The target is a bacterial Fis family transcriptional regulator.

Target sequence: MSLKNQHIGSDFDHFLEEEGILAQAQAKAVAKVVAWELKKFQTEQSITKVALAKALQTSRSGLDRLLDPQDTKVTLSSLAKVAQVMGKRMEIRFI

Starting minibinder: GPKRGEVYFYDAPVGFIVHHIIKDPEKRRKFIEKIIEELKKLGYGKEIIVIVRPDGSVTIIAKPN

Backbone model:
């Protein structure tokens, strides 16, 4: 498929909000799964928060937001980084 | 009920899969372009497979660089 590298106007999150997807995707269920999986990974690998934040290329406060199941502002960027750091395949469904 | 996102993690080779159902062909095209653009920025640009089905469902599968 031939692709055009055009990013019009806003970031990816804004695009998903226009489709009603990101608001729905950032619902508690999505945030809860990410936080739970990431906390489980941290515990199993005995990784400090400092080391995990560095691996995720984020600040300590950015990591704390990812570990908080009540924080519903999860970006595609942070999800992709989490999947890569955990060495897992991530599937996102907007149904 | 309202649309919502679901996220799954699999014990499988590292990858990123996005699945969405978009009936409007123009909105679907823009979604595909935007996701691919973002995946390339995130280091998943080496191999991207896009599957579009007659019912409007789209699956985008990407592997890390």

All structures and binding effects here are computed predictions that would need confirming by experiment.

Round 1. The starting design, our current lead, has no reliable modelled pose, so its contacts are unknown. Should Y10W, in the binder's first strand, make it bind worse?

Result: Yes, it is predicted to bind worse. The larger ring brings no settled pose, so there are no contacts to explain why.

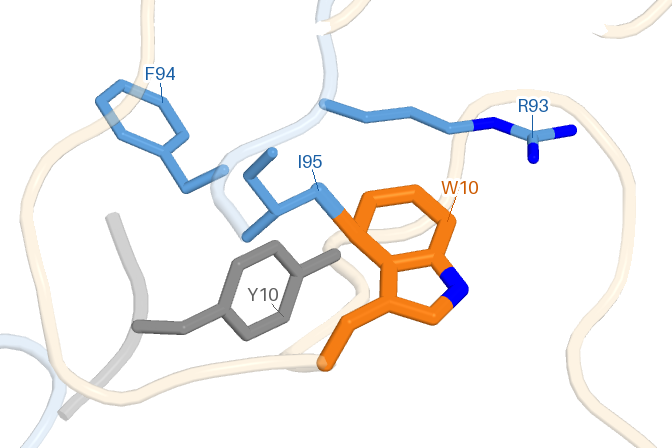
Y10W near target R93, F94 and I95, with the old binder laid onto the new pose (old side chain gray, new one orange, target residues blue). Here and below, any dashes link polar atoms that lie close in one sampled model; the text goes by what most predictions agree on, which may be fewer bonds.

Round 2. Does P64T, in a loop at the binder's tail, make it less sticky toward the target?

Result: Yes, less sticky, by prediction. Threonine frees up a backbone that proline restricts, but the binder's placement stays uncertain and so does the cause.

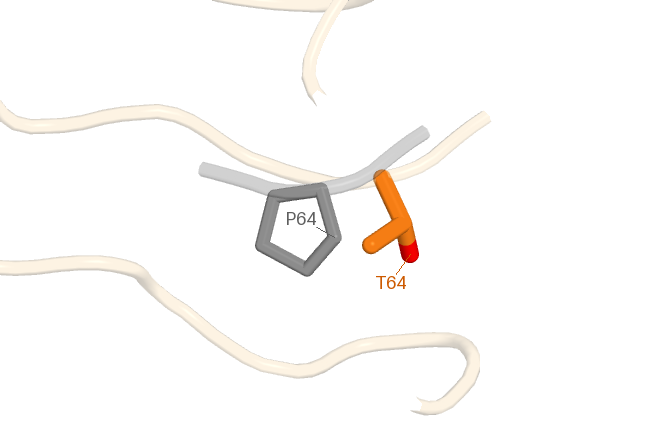
P64T, with the old binder laid onto the new pose and no target residue near enough to draw.

Round 3. Imagine changing only E37Q, which removes a negative charge from the binder's helix. How would affinity compare?

Result: Predicted affinity is lower, again without a trustworthy pose to interpret.

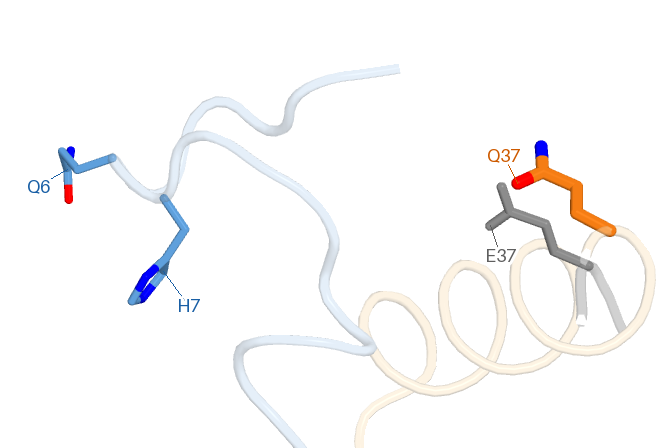
E37Q with target Q6 and H7.

Round 4. V7M puts a longer, more flexible side chain in the binder's first strand. Which way does binding move?

Result: Downward, in the model. Valine generally suits strands well, but no dependable contacts are available to check that explanation.

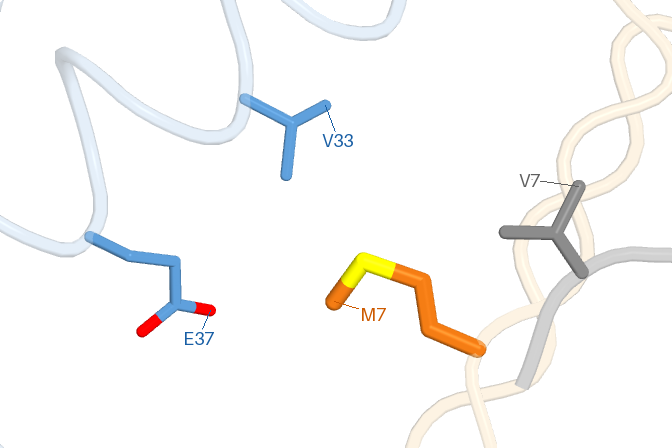
V7M near target V33 and E37, with the old binder laid onto the new pose.

Round 5. Does E6W, trading an acid for a bulky aromatic in the same strand, push affinity up or down?

Result: Down, as computed. The binder still finds no clear position on the target.

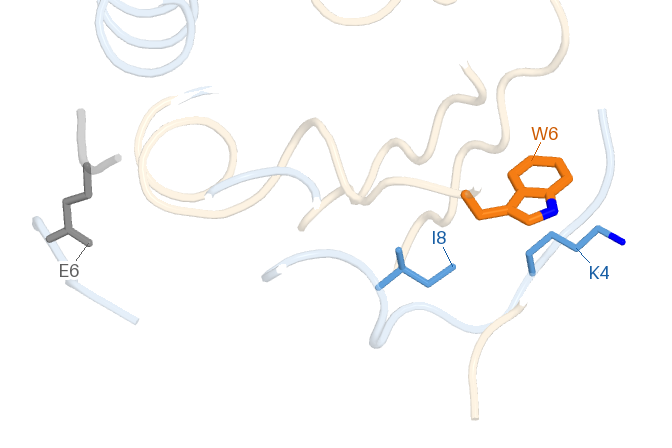
E6W near target K4 and I8, with the old binder laid onto the new pose.

Round 6. Should the binder fare worse with E6M and V7Y in its first strand plus K34I in its helix?

Result: Yes, weaker binding is expected. The pose remains unresolved and no single substitution can be blamed. The starting design stays the current lead.

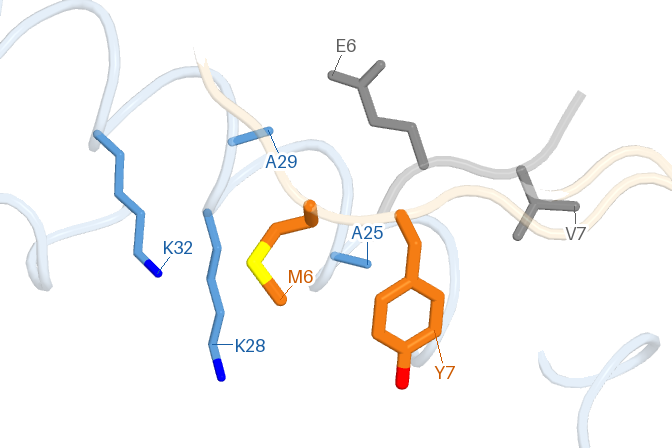
E6M and V7Y near target A25, K28, A29 and K32, with the old binder laid onto the new pose.

Round 7. Binder G5, in the first strand, has no side chain and no known contacts. Does G5I make the binder less sticky?

Result: No, it is predicted to become far stickier, and G5I enters the current lead. The binder now has a well-defined pose, with I5 resting against target L22, V30 and F94. Isoleucine probably helps twice: it covers a hydrophobic patch, and its branched shape favors a strand where glycine is floppy.

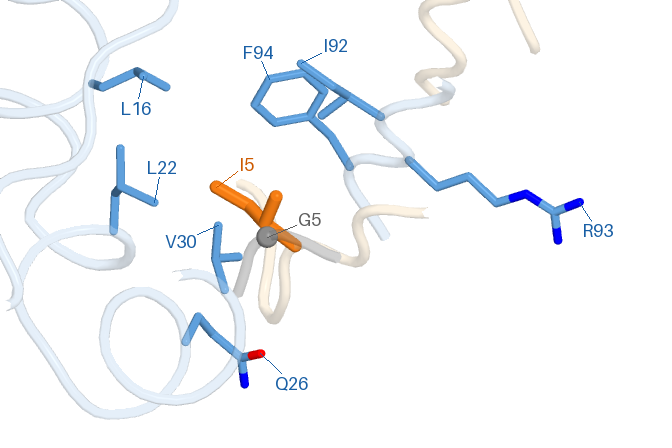
G5I among target residues including L22, Q26, V30 and F94.

Round 8. Binder F9 nestles among target V33, V34, E37, V82, A83, M86, K88 and M90. Binder Y10 pairs its backbone with target R89 and hydrogen-bonds to target E91, while the binder helix's E38 touches target F12 and L76. How would affinity compare with F9L, Y10F and E38I together?

Result: Predicted affinity is far lower, and the defined pose is lost. Leucine may underfill the pocket and phenylalanine lacks tyrosine's hydroxyl, but the three effects cannot be separated.

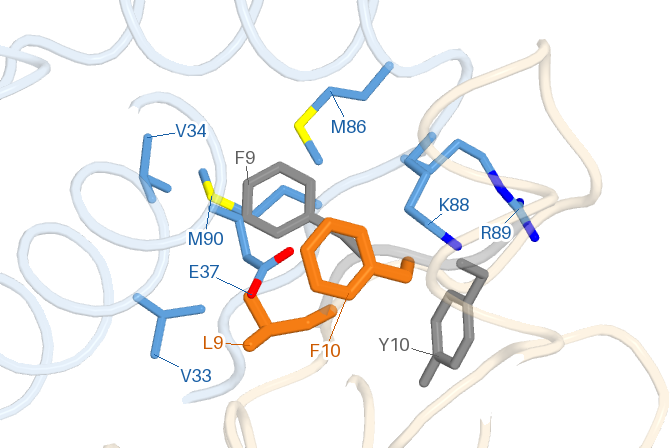
F9L and Y10F with target residues including V33, M86, R89 and M90.

Round 9. Binder E6 pairs its backbone with target R93 and touches target I95, and binder loop residue G15 pairs with target M90. Which way does binding go with E6W and G15F, plus F9M in the pocket?

Result: Sharply downward, by prediction, with no reliable pose. This round and the previous one both remove the binder's F9 ring, which suggests that it matters, though neither isolates it.

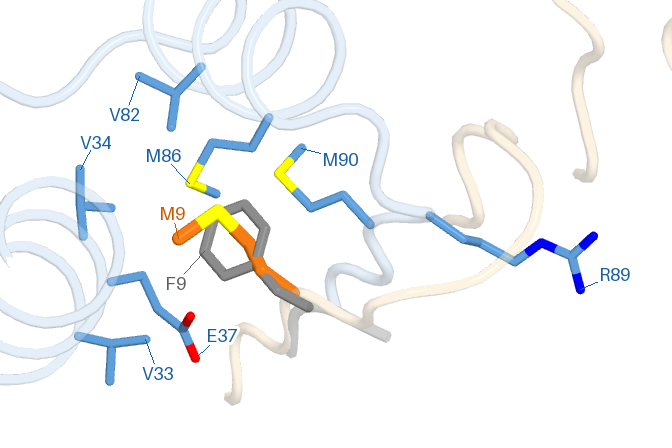
F9M laid onto the earlier design's pose, with target residues including V33, V34, V82 and M86.

Round 10. Binder Y10 lies against target R89 and E91, hydrogen-bonding to both. Does Y10E alone push affinity up or down?

Result: Far down, in the model, and the pose becomes uncertain. In this background, losing the ring and placing an acid near target E91 may be more than the interface can absorb.

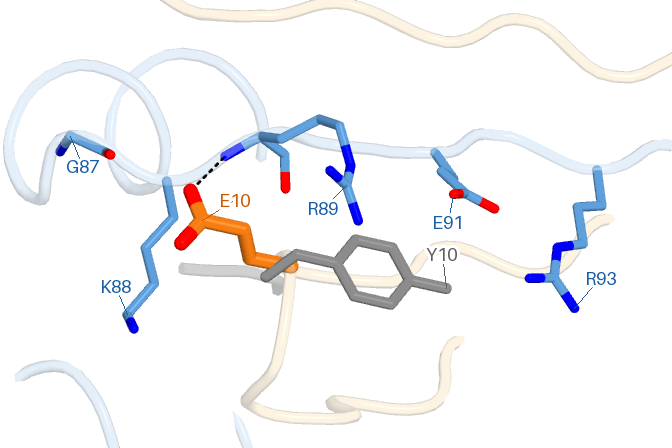
Y10E with target residues including K88, R89 and E91.

Round 11. Binder G15 offers only its backbone hydrogen bond to target M90. Should G15E bind worse than the current lead?

Result: No, it is predicted to bind better, and G15E is carried forward. E15 keeps the backbone bond, leans on target R89 and forms a salt bridge with it. Binder A12 also gains a backbone bond to that arginine. Matching its positive charge is the likely benefit.

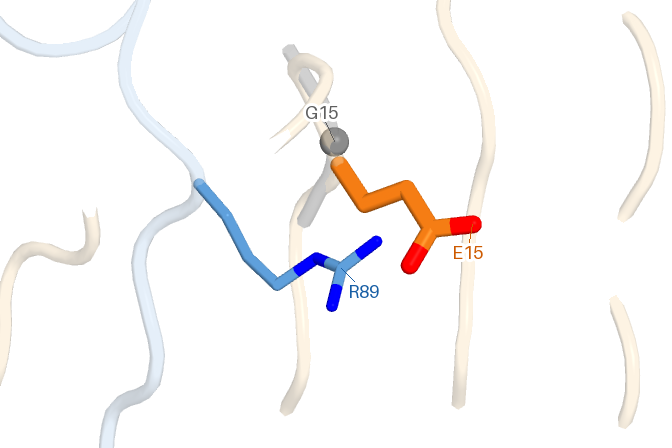
G15E with target R89.

Round 12. Binder Y8, in the first strand, pairs its backbone with target E91 and rests on target R93. Is the binder less sticky with Y8A?

Result: No, it is predicted to be about equally sticky, so the current lead stands. The backbone pairing survives, though the R93 contact goes, as do hydrogen bonds from binder Y10 to target E91 and binder P13 to target R89. Position 8 seems to contribute mainly through its backbone.

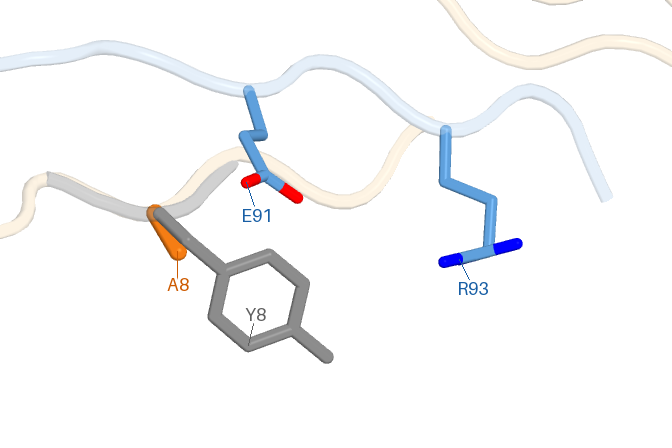
Y8A with target E91 and R93.

Round 13. L42, in the binder's helix, sits against target L76, S77 and A80. Imagine L42N as the only change: how would affinity compare?

Result: Computed affinity is roughly unchanged, and the substitution is not kept. N42 loses target L76 but still touches S77 and A80, adding a hydrogen bond to S77 and a backbone one to target Q84. These polar contacts plausibly offset the lost hydrophobic one.

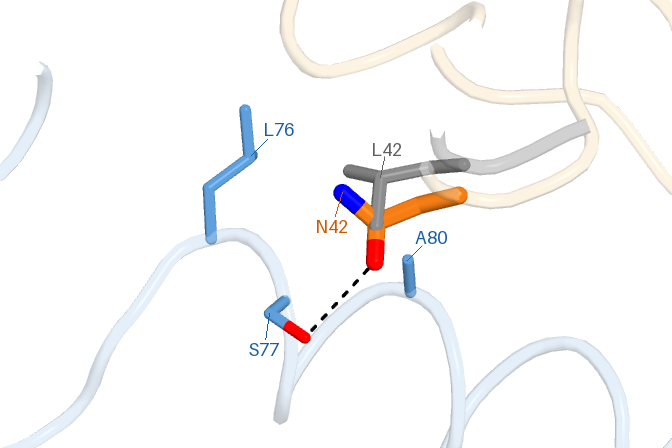
L42N with target L76, S77 and A80.

Round 14. Binder loop residue V14 touches target G87, while binder Y8 and Y10 lie along target R89, E91 and R93. Which way does binding move with Y8A, Y10E and V14P combined?

Result: Upward, by prediction, and all three join the current lead. A8 and E10 keep their backbone pairing, P14 only grazes target G87, K88 and R89, and binder V7 gains contact with target V33.

The contacts explain this poorly: E10 sits near the like-charged target E91, and binder A12 loses its backbone bond to target R89. Proline may stiffen the loop, but it is not tested alone. Notice that Y10E, so costly in round 10, is tolerated alongside these substitutions and G15E.

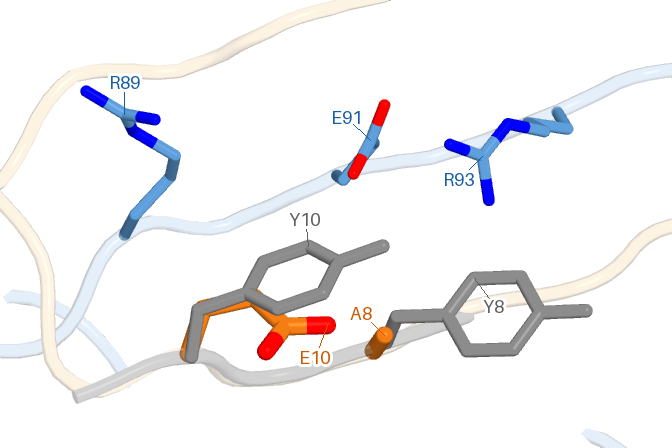
Y10E and Y8A with target R89, E91 and R93.

Round 15. Binder E15 has a salt bridge to target R89 and a backbone bond to target M90. Does E15I push affinity up or down?

Result: Down, as modelled. I15 keeps the backbone bond and touches the arginine, but the salt bridge is gone, and binder V7 loses target V33. Charge appears to be worth more here than packing alone.

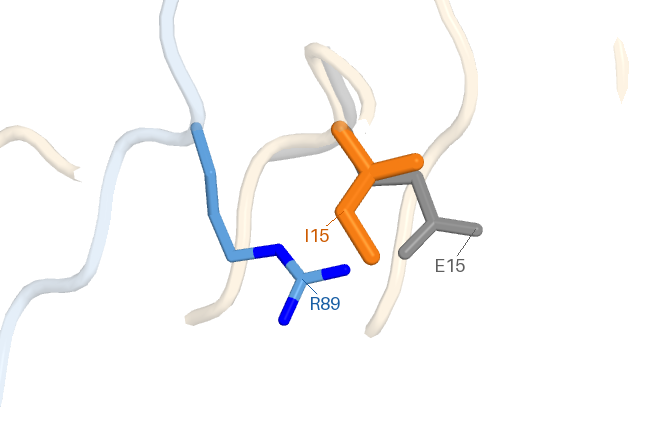
E15I with target R89.

Round 16. Y44, in a binder loop, covers target A80 and Q84. Should Y44A bind worse?

Result: Yes, weaker binding is predicted. A44 makes no lasting contact with the target. Binder F16 and P64 pick up target Q84, but binder I5 and V7 lose some of their contacts. Alanine is probably too short to reach this target helix.

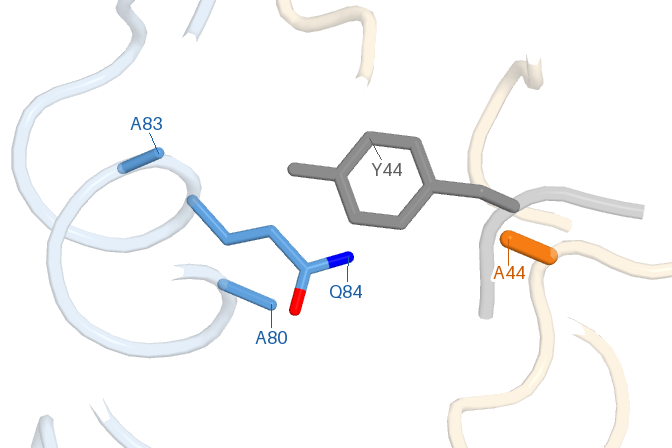
Y44A with target A80, A83 and Q84.

Round 17. Binder E10 sits near target E91, the binder helix's F31 touches target F15 and F94, and binder loop residue G43 just brushes target Q84. Do E10I, F31W and G43I together make the binder less sticky?

Result: Yes, less sticky in the model. I10 now rests on target E91, I43 rests on target Q84, and W31 trades target F15 for E19. However, binder D11 loses its salt bridge to target K88, and binder H19 loses its hydrogen bond and packing with target E91. Those losses may outweigh the new packing, though no one substitution can be singled out.

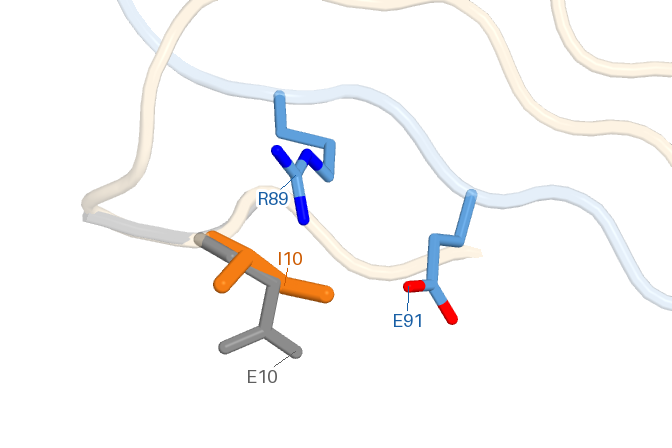
E10I with target R89 and E91.

Round 18. Binder L42 touches target L76, S77 and A80, and now also has a backbone hydrogen bond to target Q84. How would affinity compare with only L42T?

Result: Predicted affinity is lower. T42 keeps target S77 and A80 but loses L76 and the Q84 bond. Asparagine also gave up L76 at little cost, so the difference may lie in threonine's lack of compensating hydrogen bonds, or in its branched shape fitting poorly in a helix.

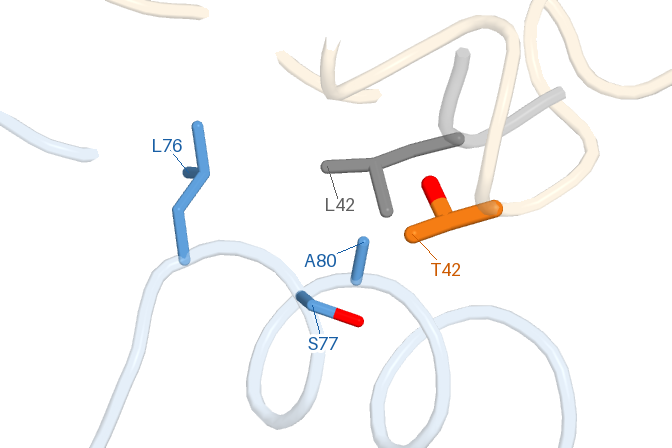
L42T with target L76, S77 and A80.

Round 19. F16, in the binder's second strand, fits against target L76, A80, M90 and I92. Which way does F16M move binding?

Result: Downward, as computed. M16 no longer reaches target I92, while binder V7 loses target V33 and binder E38 loses target L76. The broad, rigid ring probably spans this hydrophobic patch better than a flexible chain.

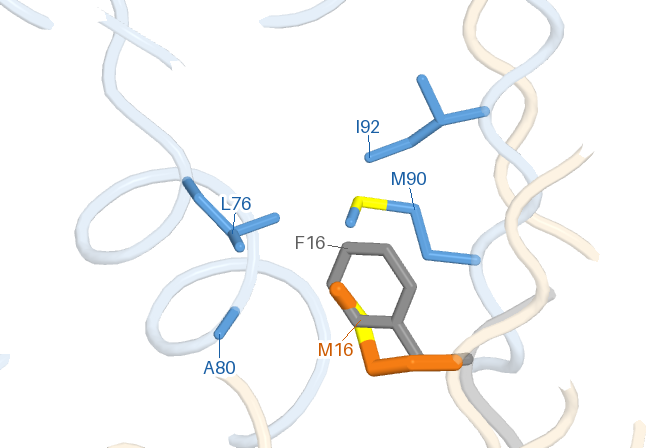
F16M with target L76, A80, M90 and I92.

The best design overall is the one from round 14. It carries G5I, Y8A, Y10E, V14P and G15E, and is predicted to bind far better than the start.

Final sequence: GPKRIEVAFEDAPPEFIVHHIIKDPEKRRKFIEKIIEELKKLGYGKEIIVIVRPDGSVTIIAKPN

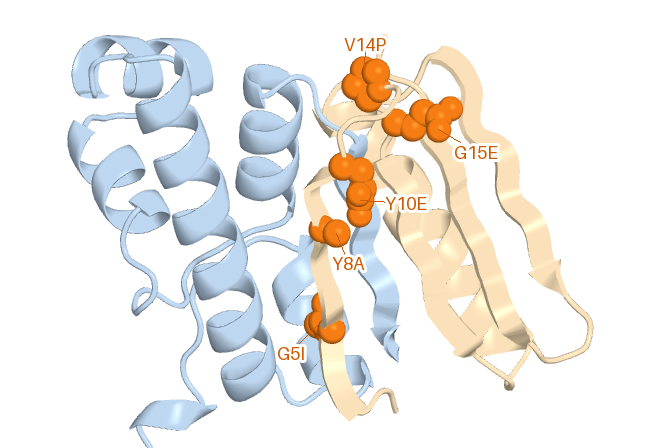
The whole final complex, with the target pale blue, the binder pale orange and side chains that differ from the start as orange spheres.

The predictions favor a binder whose first two strands make backbone hydrogen bonds along target R89 to I95, with hydrophobic side chains filling the surfaces nearby. The clearest preference is for isoleucine over glycine at binder position 5, against target V30 and F94. Aromatic rings are favored at binder F16 and Y44, and probably at F9. Binder position 15 does best with an acid facing target R89, while position 42 accepts either leucine's packing or asparagine's hydrogen bonds. Position 8 can be as small as alanine, and what position 10 tolerates depends on the rest of the binder.

The same predictions argue against shrinking those aromatic anchors, putting threonine at binder position 42, or adding hydrophobic contacts at the expense of the salt bridges to target K88 and R89.